# Sequence changes in a nanobody against a bacterial restriction endonuclease

Target, a bacterial restriction endonuclease: MREPSILERWEISEEKLTDLVDKNPSLRGMILGYVAEDKFHELFLEDERVKEVSKDDDHDRKKKGDRTFIYKGKKFTVEVKSLQTAMCKKNEDGTYSGKAQVDGSDRRIVKFPDNSELNTTLLLKGEFDLLAVNCFAFGEGWKFAFAKNSDLPTSTFKKYTEEQRKQLIASLIPVTWPPKPPFSDDPFHLLDEMIAAPEEEPVIEESSELKEVKEDIDVVKVKS

Starting nanobody (numbered sequentially along the chain): EVQLVESGGGVVQPGGSLRLSCAASGFTLDDYFNYWYRQAAGIERELIASIARDDDTAYVDSVKGRFTISRDNSENTMYLQMNSLRAEDTGLYYCTAGSFSGHRFGFPGLFYWGQGTLVTVSS

All structures and outcomes were computed rather than measured, with each effect judged by comparing predicted interfaces.

## Trial 1: Y35→V/R53→Y

The starting nanobody had no reliable pose, so the contacts of its Y35 (CDR1) and R53 (CDR2) were unknown. Y35→V/R53→Y was predicted to diminish binding and was discarded. The variant also lacked a dependable pose, leaving the loss unexplained.

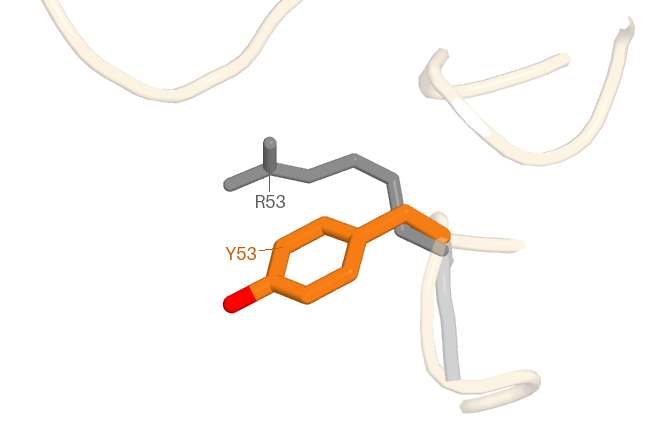
R53→Y, with the old nanobody overlaid on the new pose, the old side chain gray and the new orange; target residues, blue elsewhere, are too distant to appear. The close-ups each come from a single predicted structure, whose polar contacts are dashed; the description keeps to bonds found in a majority of the models.

## Trial 2: F105→L

F105→L replaced a CDR3 aromatic ring, whose partners were undefined, with a branched aliphatic group. Predicted binding was essentially unchanged and the pose stayed uncertain, so the parent sequence was retained.

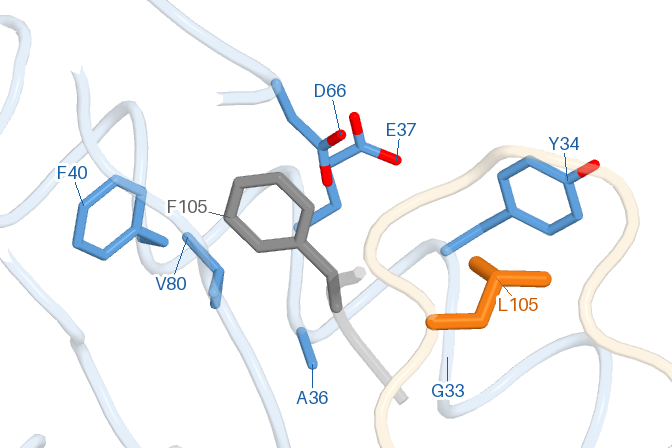
F105→L among target G33, A36, E37, F40 and V80.

## Trial 3: F33→S

In CDR1, F33→S exchanged another ring without assignable contacts for a small polar group. The change was predicted to destabilize the complex and was dropped. Lost hydrophobic surface may have been responsible, although no reliable pose supported this inference.

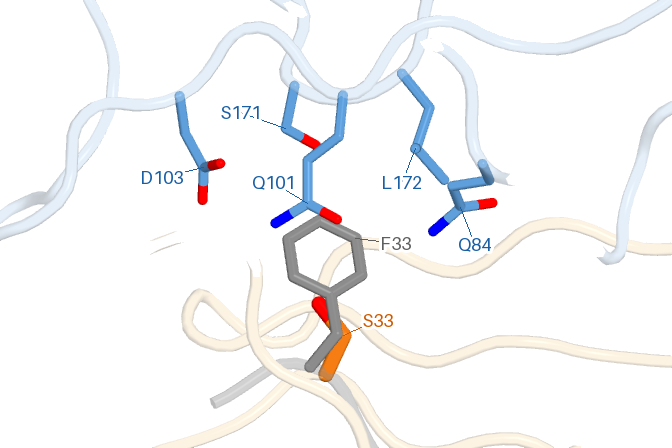
F33→S beside target Q101, D103, S171 and L172.

## Trial 4: A52→Y/F100→H

A52→Y/F100→H enlarged a CDR2 residue and made a CDR3 ring more polar; neither had known partners. The pair was predicted to diminish binding and was not kept. With the pose still unresolved, neither change could be singled out.

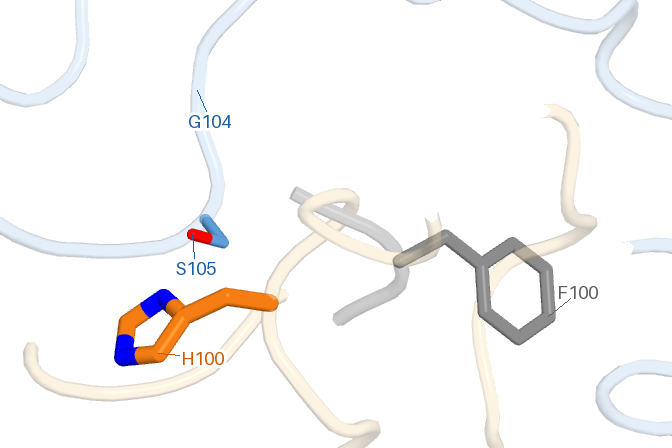
F100→H near target G104 and S105, with the old nanobody overlaid.

## Trial 5: F33→W

F33→W enlarged the CDR1 ring, whose contacts were still undefined. It was predicted to stabilize the complex greatly and entered the parent sequence. In the now well-defined pose, W33 lay against target Q101, D103, S171 and L172 and hydrogen-bonded to D103. Indole offers a broader face than phenylalanine and an NH donor, which probably suited this partly polar patch.

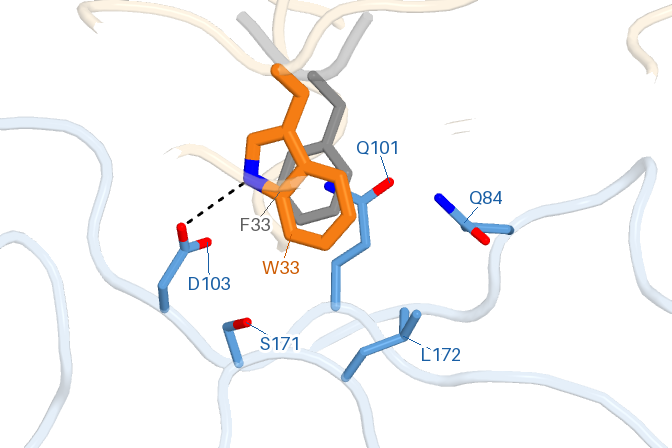
F33→W beside target Q101, D103, S171 and L172.

## Trial 6: R104→D

R104→D reversed the charge of a CDR3 residue that formed a salt bridge with target E37. The complex was predicted to be about as stable as before, and arginine stayed. The aspartate touched target G65 and paired with R67, while nanobody F105 lost target F144. With both charges available nearby, one salt bridge apparently substituted for another.

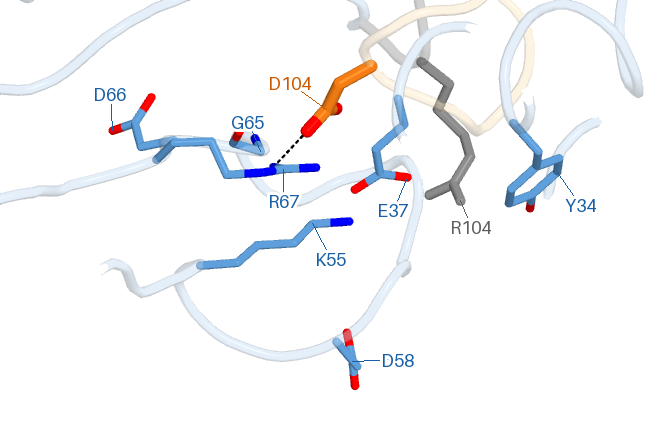
R104→D near target E37, G65, D66 and R67.

## Trial 7: S101→I/L110→P

S101→I/L110→P altered CDR3, where S101 hydrogen-bonded to the backbone of target D103 and L110 grazed target I217. Together they were predicted to boost binding, and both were carried forward.

The pose shifted: I101 rested against target S26, G29 and M30, and P110 brushed target S26. Nanobody Y35 gained a hydrogen bond to target Q101, and nanobody H103 met target Y34 and bonded to E37, although nanobody F105 left target F144. Added nonpolar contact or a stiffer loop may have helped, but the changes were not tested separately.

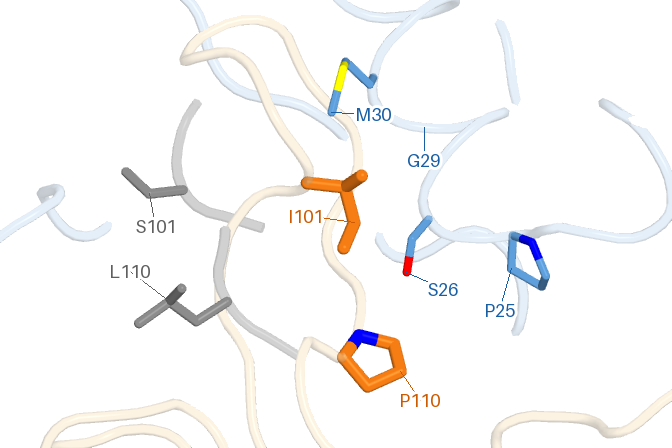
S101→I/L110→P near target P25, S26, G29 and M30, with the old nanobody overlaid.

## Trial 8: Y35→Q

Y35→Q removed the CDR1 phenol that hydrogen-bonded to target Q101. It was predicted to destabilize the complex severely, so tyrosine remained. Glutamine found no consistent partner, and nanobody D61 lost contact with target K89. The rigid ring probably held its hydroxyl where a shorter, flexible amide could not substitute.

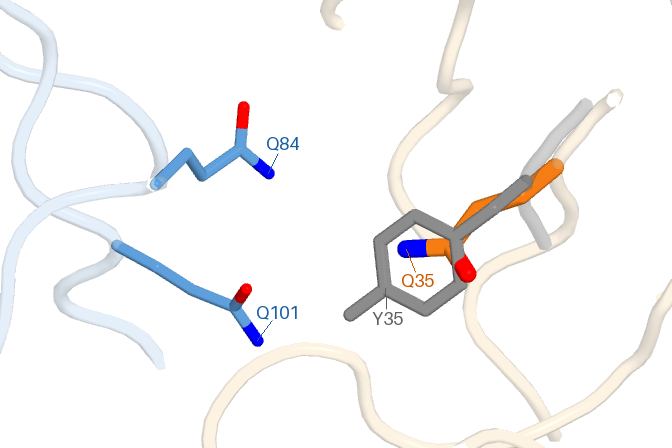
Y35→Q beside target Q84 and Q101.

## Trial 9: H103→Q

H103→Q replaced a CDR3 histidine that contacted target G33, Y34 and E37, hydrogen-bonding to the last. The change was predicted to diminish binding and was rejected. Glutamine bonded to target D103 instead, while nanobody I101 lost target G29 and nanobody P108 lost target S82 and L83. The new bond may have drawn the loop away from the target helix.

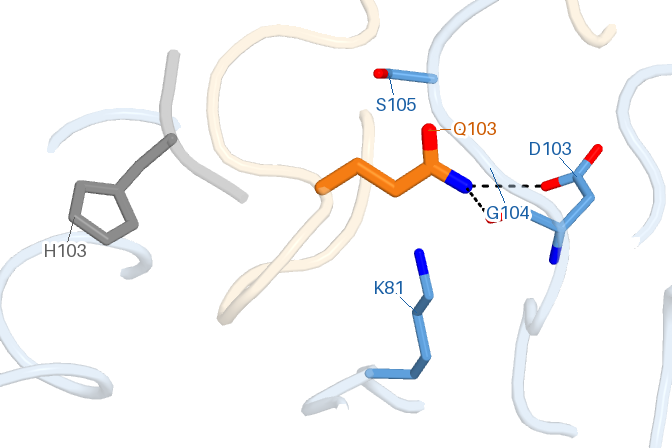
H103→Q near target K81, D103, G104 and S105, with the old nanobody overlaid.

## Trial 10: H103→L

H103→L put a nonpolar side chain in place of the same helix-contacting histidine. This too was predicted to diminish binding and was set aside. Leucine touched target E37 and V80 without a hydrogen bond; nanobody I101 lost target S26 and G29, and nanobody R104 lost target D66. Accommodating leucine probably disturbed its neighbors.

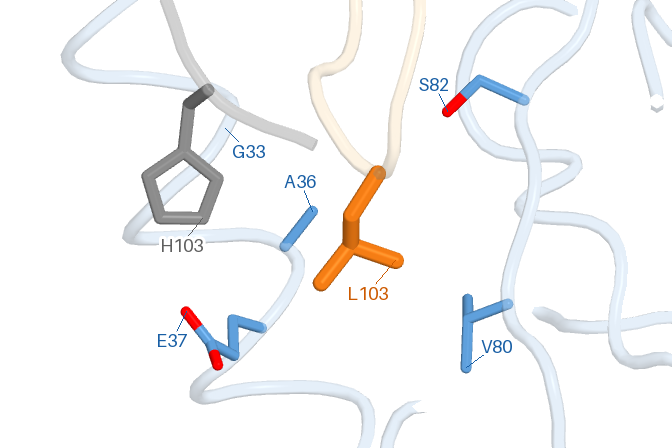
H103→L near target G33, E37 and V80, with the old nanobody overlaid.

## Trial 11: S50→D/D55→N

S50→D/D55→N moved a negative charge within CDR2, where S50 hydrogen-bonded to target Q84 and D55 lay against target F157. The pair was predicted to destabilize the complex strongly and was discarded. No reliable pose remained. Burying a carboxylate at position 50 could have been costly, but its effect was not isolated.

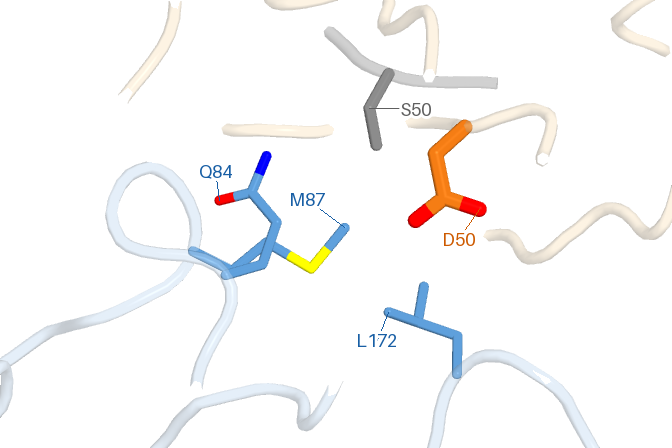
S50→D beside target Q84, M87 and L172.

## Trial 12: F105→L/F107→L

F105→L/F107→L removed two CDR3 rings. F105 contacted target G33, A36, E37, F40, D66 and V80, with a backbone hydrogen bond to S82; F107 touched target L32, S82, F136 and A137. The double change was predicted to diminish binding, and both rings were retained.

In a shifted pose, L105 made only a backbone hydrogen bond to target E37, and L107 met target Y34. Nanobody D61 and I101 also lost contacts. The smaller leucines seemingly could not fill the same surfaces; the earlier neutrality of F105→L, in a parent sequence without a defined pose, did not settle which mattered more.

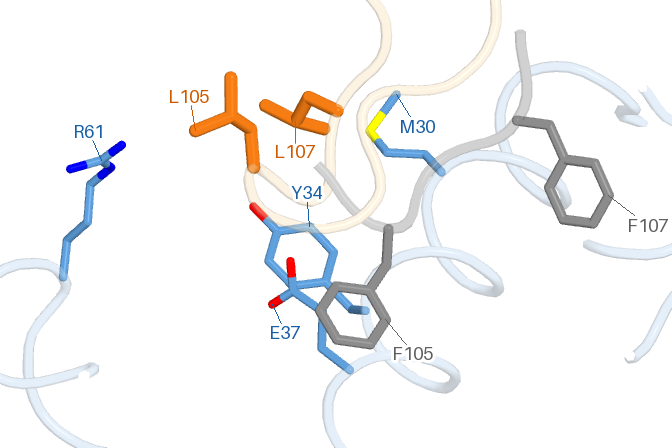
F105→L/F107→L near target M30, Y34, E37 and R61, with the old nanobody overlaid.

## Trial 13: W33→A/D56→A

W33→A/D56→A truncated the CDR1 tryptophan seated on target Q101, D103, S171 and L172, and a CDR2 aspartate that also touched L172. This was predicted to diminish binding sharply and was not adopted. The nanobody could no longer be placed reliably. Loss of the indole was a likely cause, given trial 5, though D56→A may have contributed.

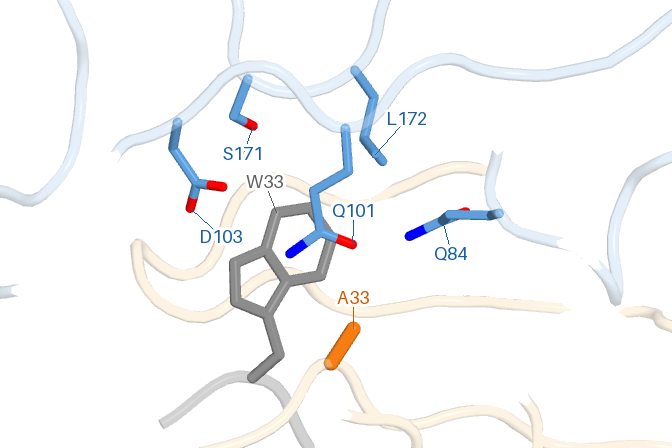
W33→A beside target Q101, D103, S171 and L172.

## Trial 14: R104→Y/F105→Y

R104→Y/F105→Y changed adjacent CDR3 residues. R104 now paired with target D66 but lay near the like-charged R67, while F105 occupied the site around target A36, F40 and V80. Predicted stability hardly moved, and the parent sequence stood.

The pose shifted, with Y104 contacting target M30 and Y34 and bonding to the M30 backbone. Y105 kept most of the ring contacts and made a backbone hydrogen bond to target N134. Nanobody F107 gained target Q84, but nanobody I101 and H103 lost contacts, so gains and losses may have cancelled.

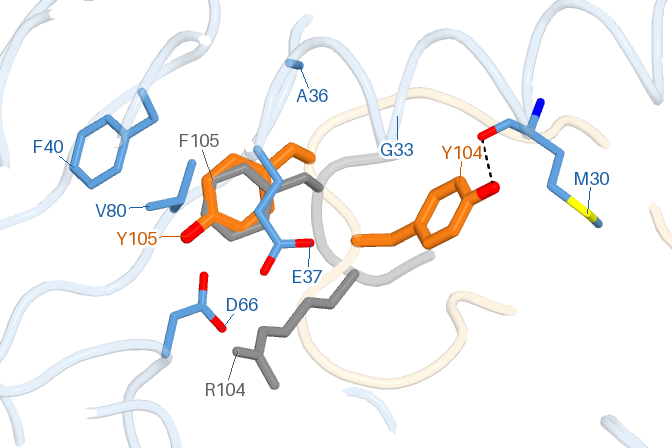
R104→Y/F105→Y among target M30, A36, E37, F40 and V80.

## Trial 15: S99→T/R104→G

S99→T/R104→G altered a CDR3 serine that scarcely reached target Q101 and the arginine beside target D66 and R67. The combination was predicted to stabilize the complex and joined the parent sequence. T99 made a backbone hydrogen bond to target Q101, and nanobody G104 skimmed target G33, Y34 and E37. Nanobody I101 lost target S26 and G29, and nanobody H103 its bond to target E37. The new bond, relief of charge repulsion or greater backbone freedom may have outweighed these losses.

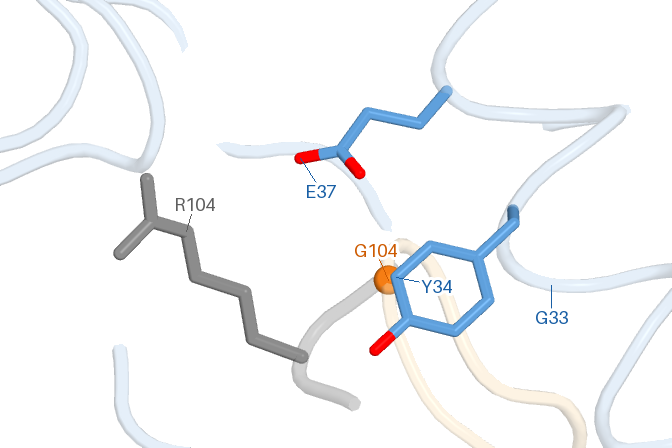
R104→G beside target G33, Y34 and E37.

## Trial 16: W33→H/P108→V

W33→H/P108→V replaced the CDR1 indole bonded to target D103 and a CDR3 proline nestled against target S82, L83, Q84 and Q101. The pair was predicted to destabilize the complex greatly and was rejected. No dependable pose survived. A smaller ring at 33, a less constrained backbone at 108, or both could have been responsible.

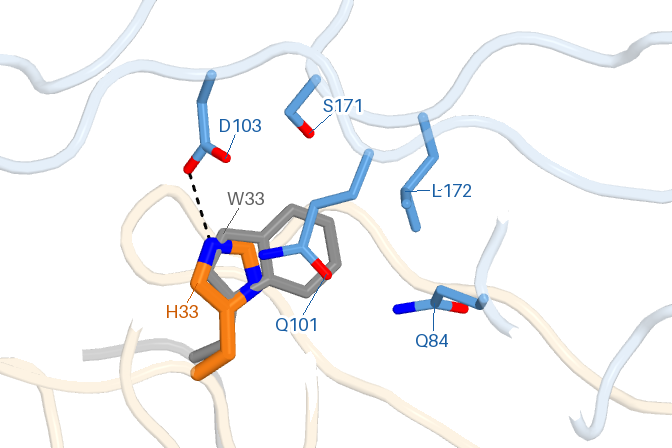
W33→H beside target Q101, D103, S171 and L172.

## Trial 17: H103→G

H103→G removed the CDR3 imidazole, which by then rested on target M30 and Y34. It was predicted to boost binding and was kept. G103 formed backbone-to-backbone hydrogen bonds with those same residues. Glycine probably let the main chain approach the helix more closely than histidine, glutamine or leucine allowed, although the latter two were tested in an earlier parent sequence.

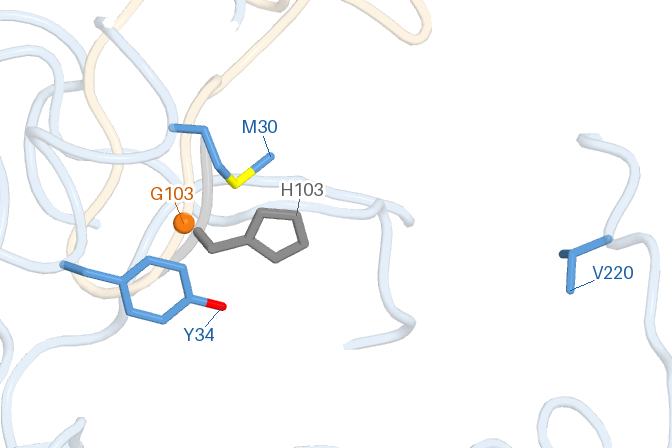
H103→G beside target M30, Y34 and V220.

## F33→W/S99→T/S101→I/H103→G/R104→G/L110→P combined

The best design carried these six changes, had a confidently modelled interface and was predicted to bind far better than the starting nanobody.

Final sequence: EVQLVESGGGVVQPGGSLRLSCAASGFTLDDYWNYWYRQAAGIERELIASIARDDDTAYVDSVKGRFTISRDNSENTMYLQMNSLRAEDTGLYYCTAGTFIGGGFGFPGPFYWGQGTLVTVSS

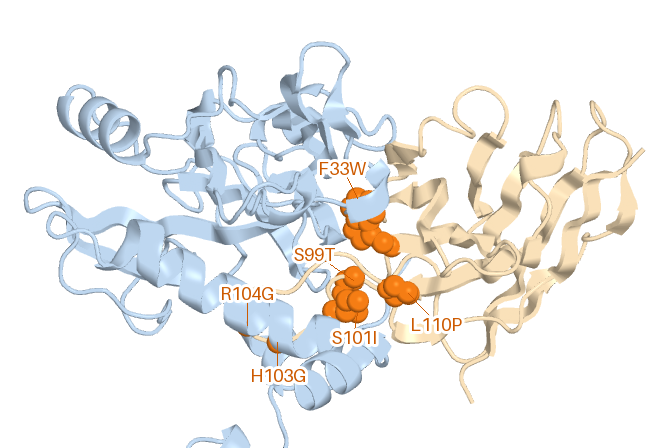
The final complex, with the target pale blue, the nanobody pale orange and the changed side chains as orange spheres.

In CDR1, the predictions favored a large, hydrogen-bonding aromatic at 33, against target Q101, D103, S171 and L172, and tyrosine at 35, reaching target Q101. In CDR3, they favored aromatic rings at 105, against target A36, F40 and V80, and at 107, against target L32 and S82, with proline at 108 and glycine at 103 for backbone pairing. Position 104 tolerated varied chemistry, and nanobody T99, I101, G104 and P110 were supported only in pairs.

Polar contacts completed the modelled interface, though none was tested alone. Nanobody D30 and D31 paired with target R107, nanobody R53 with target D103, and nanobody D61 with target K89, while nanobody S50 bonded to target Q84. The predictions argued against shrinking nanobody position 33, placing glutamine at 35, using glutamine or leucine at 103, replacing both F105 and F107 with leucine, or moving the CDR2 charge from 55 to 50.